# Editing a nanobody against a HIRAN domain-containing protein

The target is a HIRAN domain-containing protein from Hydrogenovibrio: MKTKSLVFPVKGHYYYSAQQAYDIGLLRPETPITLTPEPKNLQDKHAVQIWTHHFPCWLIGYVPRRKARFIGYLLEHDLIQNPALHYIRYRNQRLKLQLRVDYALPWKLRLDYWLSLLRF

The starting nanobody, numbered sequentially along its chain, is: QVQLQESGGGLVQAGGSLRLSCAASGSTSNIGQRGWYRQAPGKQRELVAVIYSDKTHYADSVKGRFTISRDNAKNTVYLQMDSLRPEDTAVYYCNAVEIGRRPKEYWGQGTQVTVSS

The predicted pose of the binder on its target:
């Protein structure tokens, strides 16, 4: 069984907490993060929050909508390994963040996930 | 479920002082981080100060002038603001972070601080 990686941008990180985390030097490559499902989110029931893992703990954004359902599935089954920041850039007052998530997904659970997408 | 209530805001002349309070109520046993943030008109909300464990961190703009502290018996966090300047004028919000497998943050309603020249 093979470990795979996903790299994706942080969405909504223009919100207050991401900028302040950057300003104090908290955001670096390999900074550990915590992924937290937000099932009561009014905009997306599959929403997944991204938090800095160590103190100070701040909400720095969200998993992209197109990745959120799959990331949520991995979280539900405890299949995510070492979630961390991958890339940080600040230019022209714009912060760009990417995460890296490692996981190992057994084929039976991969099939289960695909079947869950077909359920009505 | 945690509720936060700010108090102590108001109008003060430059060079003056104010002390803000933030009382927490509800299920507070897992709150591991408390902070103060502010938002001036037309600007993004910014960190003022945060306290966690035995450590504090301050925004550069308030270092040496503002002091965050807490009273665990009262579940209350304070922001002592000295040597106030007109640029400190903002709505000040307190914040609390519940630690654990799923961190969650709570915000107060905000209290206005106005510093006149």
């Amino acid at each position: 069984m093979k470990t795979k990686s996903l790299v994706f941008p942080v969405k909504g990180h223009y919100y207050y907490s991401a900028q302040q985390a950057y300003d104090i030097g908290l955001l670096r490559p390999e900074t550990p993060i915590t992924l937290t499902p937000e099932p009561k989110n009014l905009q997306d029931k599959h929403a997944v929050q991204i938090w800095t893992h160590h103190f100070p703990c701040w909400l720095i954004g969200y998993v992209p909508r197109r990745k959120a359902r799959f990331i949520g599935y991995l979280l539900e089954h405890d299949l995510i390994q070492n979630p961390a920041l991958h890339y940080i850039r600040y230019r022209n007052q714009r912060l760009k963040l990417q995460l890296r998530v490692d996981y190992a997904l057994p084929w039976k659970l991969r099939l289960d996930y695909w079947l869950s997408l077909l359920r009505f | 479920q945690v509720q936060l209530q700010e108090s102590g805001g108001g109008l003060v002349q430059a060079g003056g002082s104010l002390r803000l309070s933030c009382a927490a109520s509800g299920s507070t046993s897992n709150i591991g981080q408390r902070g103060w943030y502010r938002q001036a008109p037309g600007k993004q909300r910014e960190l003022v100060a945060v306290i966690y464990s035995d450590k504090t961190h301050y925004a550069d703009s308030v270092k040496g002038r503002f002091t965050i502290s807490r009273d665990n018996a009262k579940n209350t966090v304070y922001l002592q603001m000295d040597s106030l300047r007109p640029e400190d004028t903002a709505v000040y919000y307190c914040n609390a972070v519940e630690i654990g497998r799923r961190p969650k943050e709570y915000w107060g309603q905000g209290t206005q601080v106005t510093v006149s020249s």

Every structure and binding effect here is a computed prediction, not a measurement.

## P103D

Does P103D make the binder bind the target better?

Result: No, it is predicted to bind far worse. In the binder's CDR3, Pro103 rests against target Thr34 and Trp51. The mutant has no reliable pose, perhaps because a charged carboxylate suits this partly aromatic surface poorly.

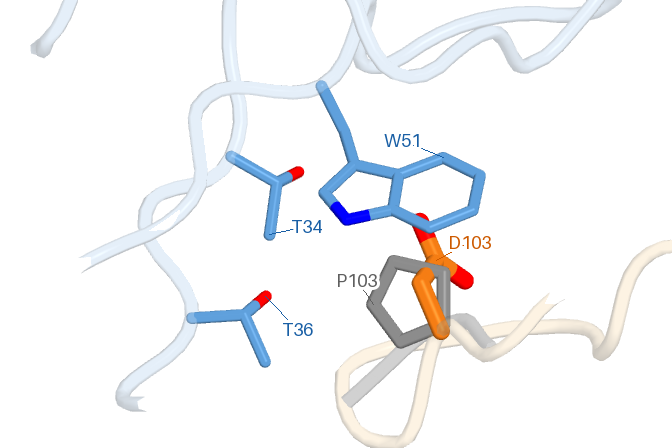
P103D overlaid on the earlier pose, with the old side chain gray, the new one orange, and target Thr34, Thr36 and Trp51 blue. In every panel, a dashed line is a polar contact in that particular model; the text follows the consensus of the predictions, so the two can differ.

## R102S

What is the predicted binding consequence of R102S?

Result: None. Arg102 in CDR3 lies against target Thr36 and Pro37, while serine only grazes Thr36. This suggests that the arginine contributes little overall. The starting design remains the incumbent.

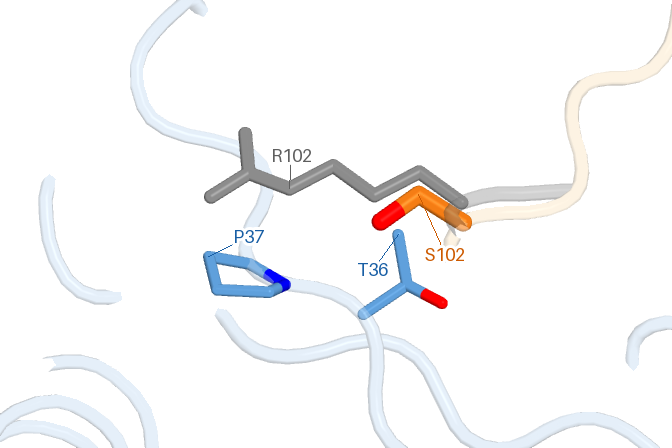
R102S beside target Thr36 and Pro37.

## R102Y

Would R102Y hurt the binder's grip?

Result: No, it is predicted to improve it, and this mutant becomes the incumbent. Tyrosine keeps arginine's contacts with target Thr36 and Pro37 and adds Leu35. Its broad ring probably covers this strand better than a flexible, charged chain.

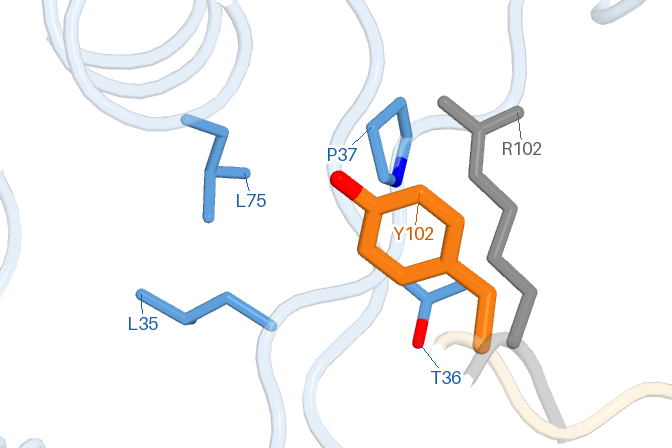
R102Y with target Leu35, Thr36, Pro37 and Leu75.

## Y102V

Were the binder to carry Y102V, how would it fare?

Result: Likely far worse than the incumbent. Valine retains target Thr36 but loses Leu35 and Pro37, apparently lacking the ring's reach.

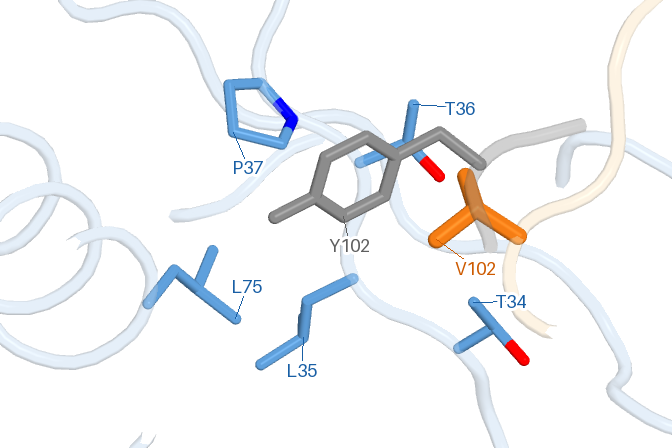
Y102V with target Leu35, Thr36 and Pro37.

## R101S

Suppose R101S is introduced. What happens to binding?

Result: It is expected to weaken. The incumbent's Arg101, in CDR3, hydrogen-bonds to the backbone of target Leu75 and forms a salt bridge with Asp78. Short, neutral serine loses both and merely brushes target Thr34. A new backbone hydrogen bond from binder Leu47 to target Gln20 seems not to compensate.

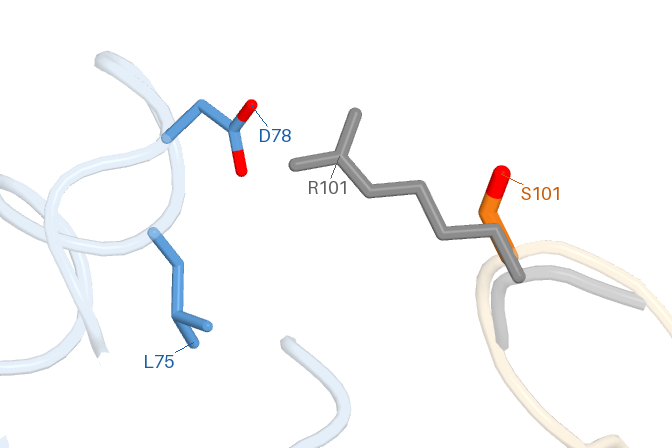
R101S with target Leu75 and Asp78.

## V97T

Does V97T improve binding?

Result: No, predicted binding is worse. Both valine and threonine at this CDR3 position touch target Trp51, so the contacts alone do not explain the loss. Swapping a methyl for a hydroxyl may be unfavorable beside the indole ring.

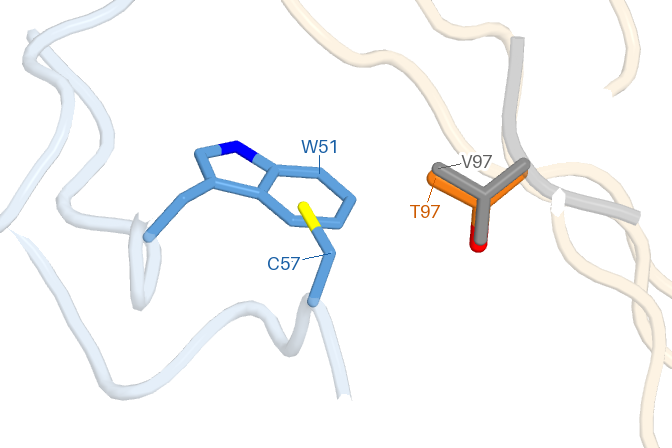
V97T beside target Trp51 and Cys57.

## Y52D

What effect is Y52D expected to have on binding?

Result: None. Aspartate touches target Phe55 just as Tyr52 in CDR2 does, suggesting that a ring is dispensable here. The incumbent keeps its tyrosine.

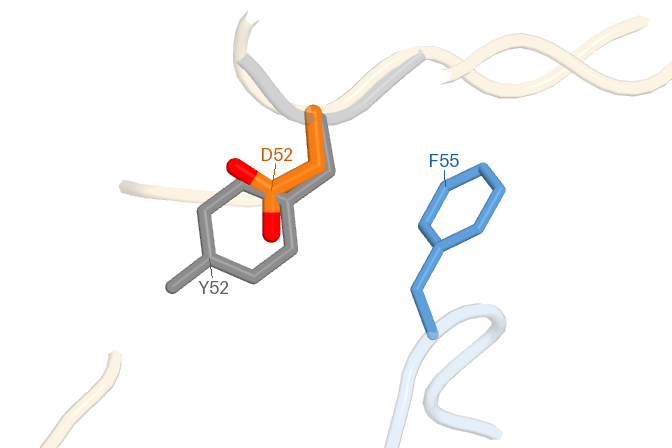
Y52D beside target Phe55.

## P103E

Would P103E loosen the binder's hold?

Result: Yes, modelled binding weakens sharply. Proline sits against target Thr34 and Trp51, whereas the glutamate mutant cannot be placed with confidence. A longer acid does not rescue the position, which points to charge or polarity as the problem.

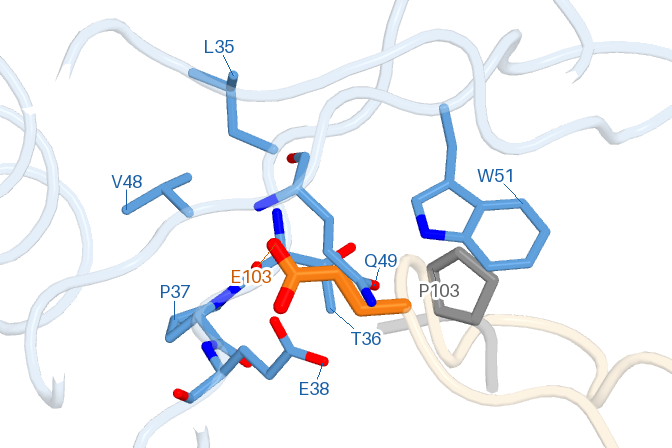
P103E overlaid on the earlier pose, near target Thr36, Glu38, Gln49 and Trp51.

## E105Q

How would a binder carrying E105Q compare with the incumbent?

Result: Likely better, and the edit is carried forward alongside R102Y. This CDR3 residue lies against target Trp51 before and after, so the contacts leave the gain unexplained. A neutral amide may be easier than a carboxylate to shield from water there.

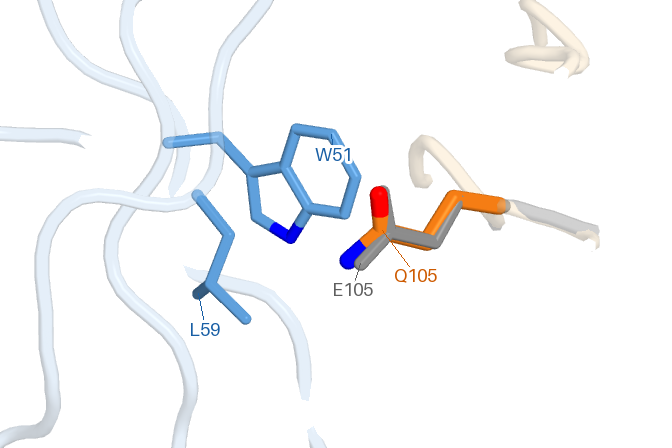
E105Q with target Trp51 and Leu59.

## Y52F and V97Y

Suppose Y52F and V97Y arrive together. What happens to binding?

Result: It is predicted to fall steeply. In the incumbent, Tyr52 meets target Phe55 and Pro56, and binder Val97 meets target Trp51. The mutant yields no trustworthy arrangement. A bulky tyrosine might crowd Trp51, but neither edit is tested alone.

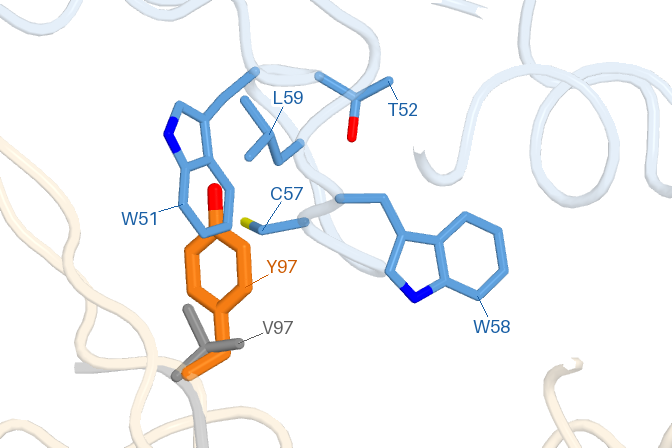
V97Y overlaid on the earlier pose, near target Trp51, Cys57 and Trp58.

## P103N

Does P103N help the binder bind?

Result: No, computed binding is far worse. Asparagine trades proline's contacts with target Thr34 and Trp51 for a hydrogen bond to the His53 backbone, and the pose shifts. Binder Val97 gains target Cys57, but binder Tyr37, Leu47 and Tyr102 lose their respective links to target Trp58, Gln20 and Leu35. Even a neutral polar residue seems unsuitable here.

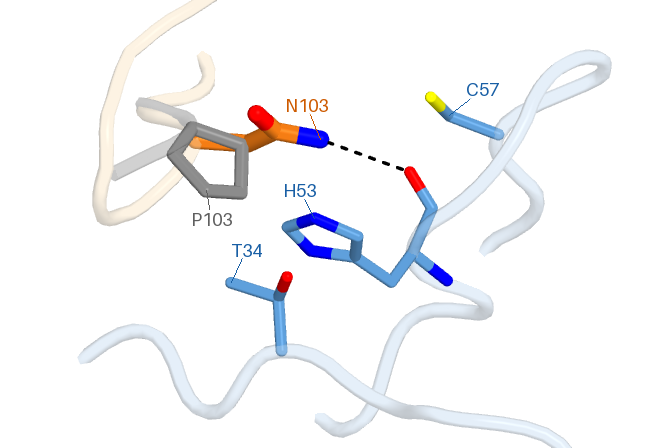
P103N with the old binder overlaid on the new pose, near target Thr34, His53 and Cys57.

## H57K and Y102E

Briefly, what is the predicted consequence of H57K with Y102E?

Result: A large decline. Binder His57, in CDR2, touches target Ile24, and binder Tyr102 covers target Leu35 to Pro37. With both replaced, no dependable pose emerges. Charges may suit these largely nonpolar contacts poorly, though the blame cannot be divided.

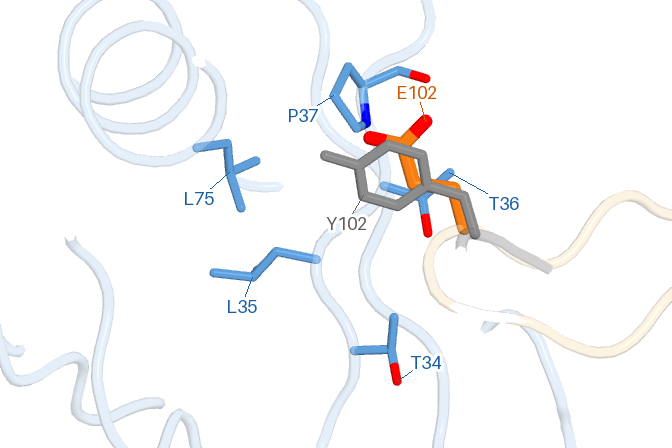
Y102E overlaid on the earlier pose, near target Leu35, Thr36 and Pro37.

## G32L

Would G32L hurt the binder's grip?

Result: Yes, it is expected to weaken it. Gly32 in CDR1 skims target Phe55, while leucine finds no lasting contact. Binder Val50 and Lys55 now meet target Phe55, binder Ile99 moves from that ring to target Cys57, and binder Tyr52 loses target Pro56. The added bulk may disturb the fit around this target loop.

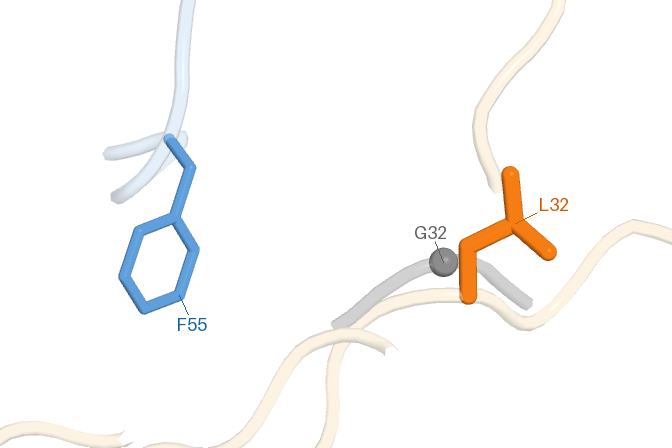
G32L beside target Phe55.

## S53G

Were the binder to carry S53G, how would it fare?

Result: Likely on par with the incumbent, which stays. Neither serine nor glycine at this CDR2 position makes sustained contact with the target, so there is probably little to lose.

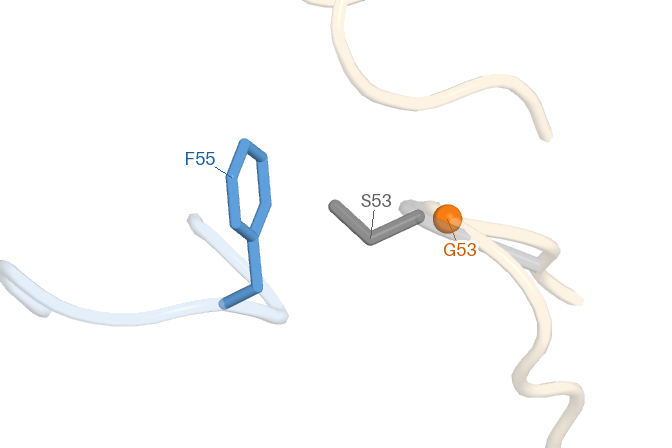
S53G with target Phe55.

## S53K and V97I

Suppose S53K and V97I are introduced. How does binding respond?

Result: It is predicted to weaken. Binder Lys53, like serine, has no stable target partner, and binder Ile97 keeps valine's contact with target Trp51. Around target Phe55 and Pro56, binder Val50 and Lys55 gain contacts while binder Tyr52 and Ile99 lose some. Either edit could be responsible.

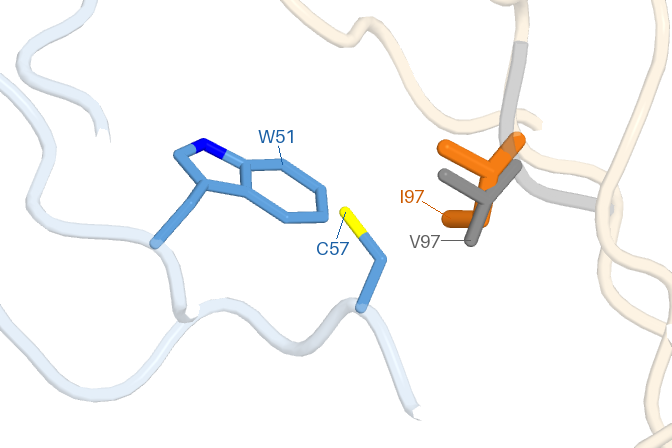
V97I beside target Trp51 and Cys57.

## Y102A

Does Y102A make binding stronger?

Result: No, predicted binding is far weaker. Tyrosine spans target Leu35, Thr36 and Pro37, but alanine scarcely reaches Thr36. As with valine, lost coverage of the strand is the likely cause.

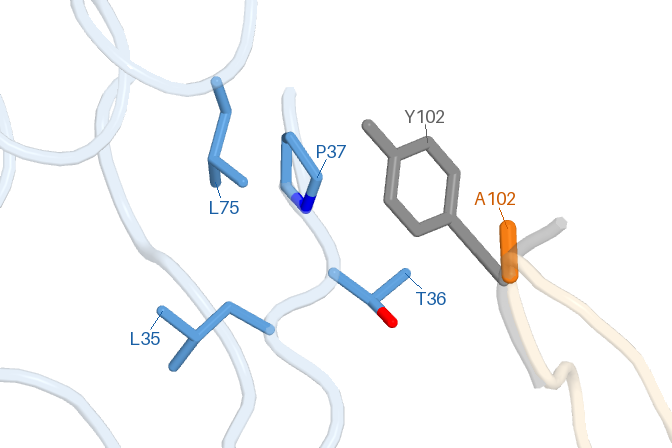
Y102A with target Leu35, Thr36, Pro37 and Leu75.

## H57L and P103F

What is the predicted effect of H57L with P103F?

Result: Improvement. Both edits join the incumbent. Binder Leu57 keeps histidine's contact with Ile24 on a target helix. Binder Phe103 retains target Thr34 and Trp51, adds His53 and Cys57, and hydrogen-bonds through its backbone to Thr36. The ring plausibly fills this site more fully than proline, though neither edit can be credited alone.

Elsewhere, binder Gln44 gains target Tyr16, and binder Leu47 swaps packing against target Gln20 for a backbone hydrogen bond. Binder Tyr37 loses its hydrogen bond to target Trp58, and binder Tyr102 loses target Leu35.

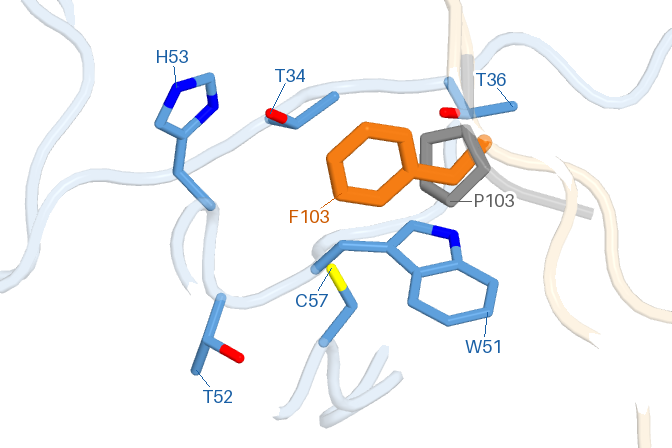
P103F among target Thr34, Thr36, Trp51, His53 and Cys57.

## L57W and Q105W

Would L57W with Q105W hurt the binder's hold?

Result: Yes, modelled binding weakens. Binder Trp57 keeps target Ile24 and adds Phe55 and Trp58, while binder Trp105 keeps target Trp51 and adds Tyr16 and Leu59. Binder Val50 and Lys55 gain target Phe55, but binder Ile99 loses it and binder Tyr52 loses target Pro56. One or both large rings may displace better packing.

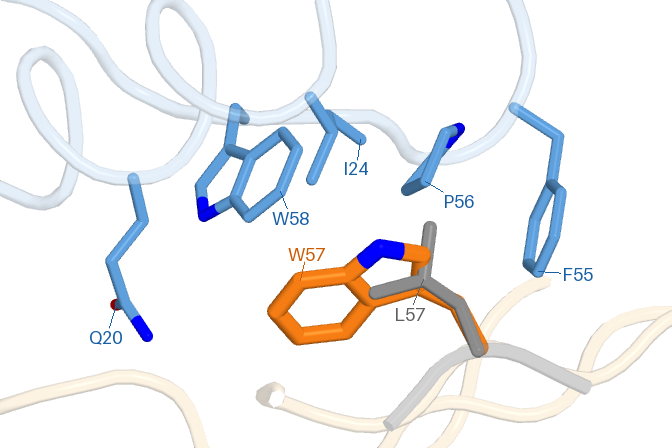
L57W near target Ile24, Phe55 and Trp58.

## What this target wants

The best design carries H57L, R102Y, P103F and E105Q and is predicted to bind far better than the start, with a confidently modelled interface: QVQLQESGGGLVQAGGSLRLSCAASGSTSNIGQRGWYRQAPGKQRELVAVIYSDKTLYADSVKGRFTISRDNAKNTVYLQMDSLRPEDTAVYYCNAVEIGRYFKQYWGQGTQVTVSS

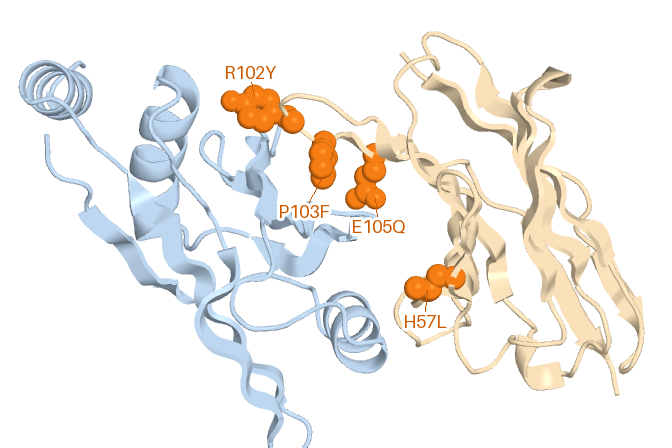
The final complex, with the target pale blue, the binder pale orange and the side chains that differ from the start as orange spheres.

The predictions favor a CDR3 that surrounds target Trp51 with uncharged side chains: compact valine at 97, glutamine at 105 and a nonpolar ring at 103, best seen as phenylalanine paired with leucine at 57 in CDR2. They also favor tyrosine at 102 over target Thr36 and Pro37, and arginine at 101 reaching the backbone of target Leu75. Binder Gln33, Tyr52 and Ile99 hold the target loop from Phe55 to Cys57, with framework Gln44 and Leu47 adding contacts elsewhere. Binder position 52 tolerates aspartate, and 53 tolerates glycine.

In the binder, the predictions disfavor acids or asparagine at 103, small replacements for Tyr102, serine at 101, threonine at 97 and leucine at 32. They also disfavor paired tryptophans at 57 and 105, even though these touch more of the target.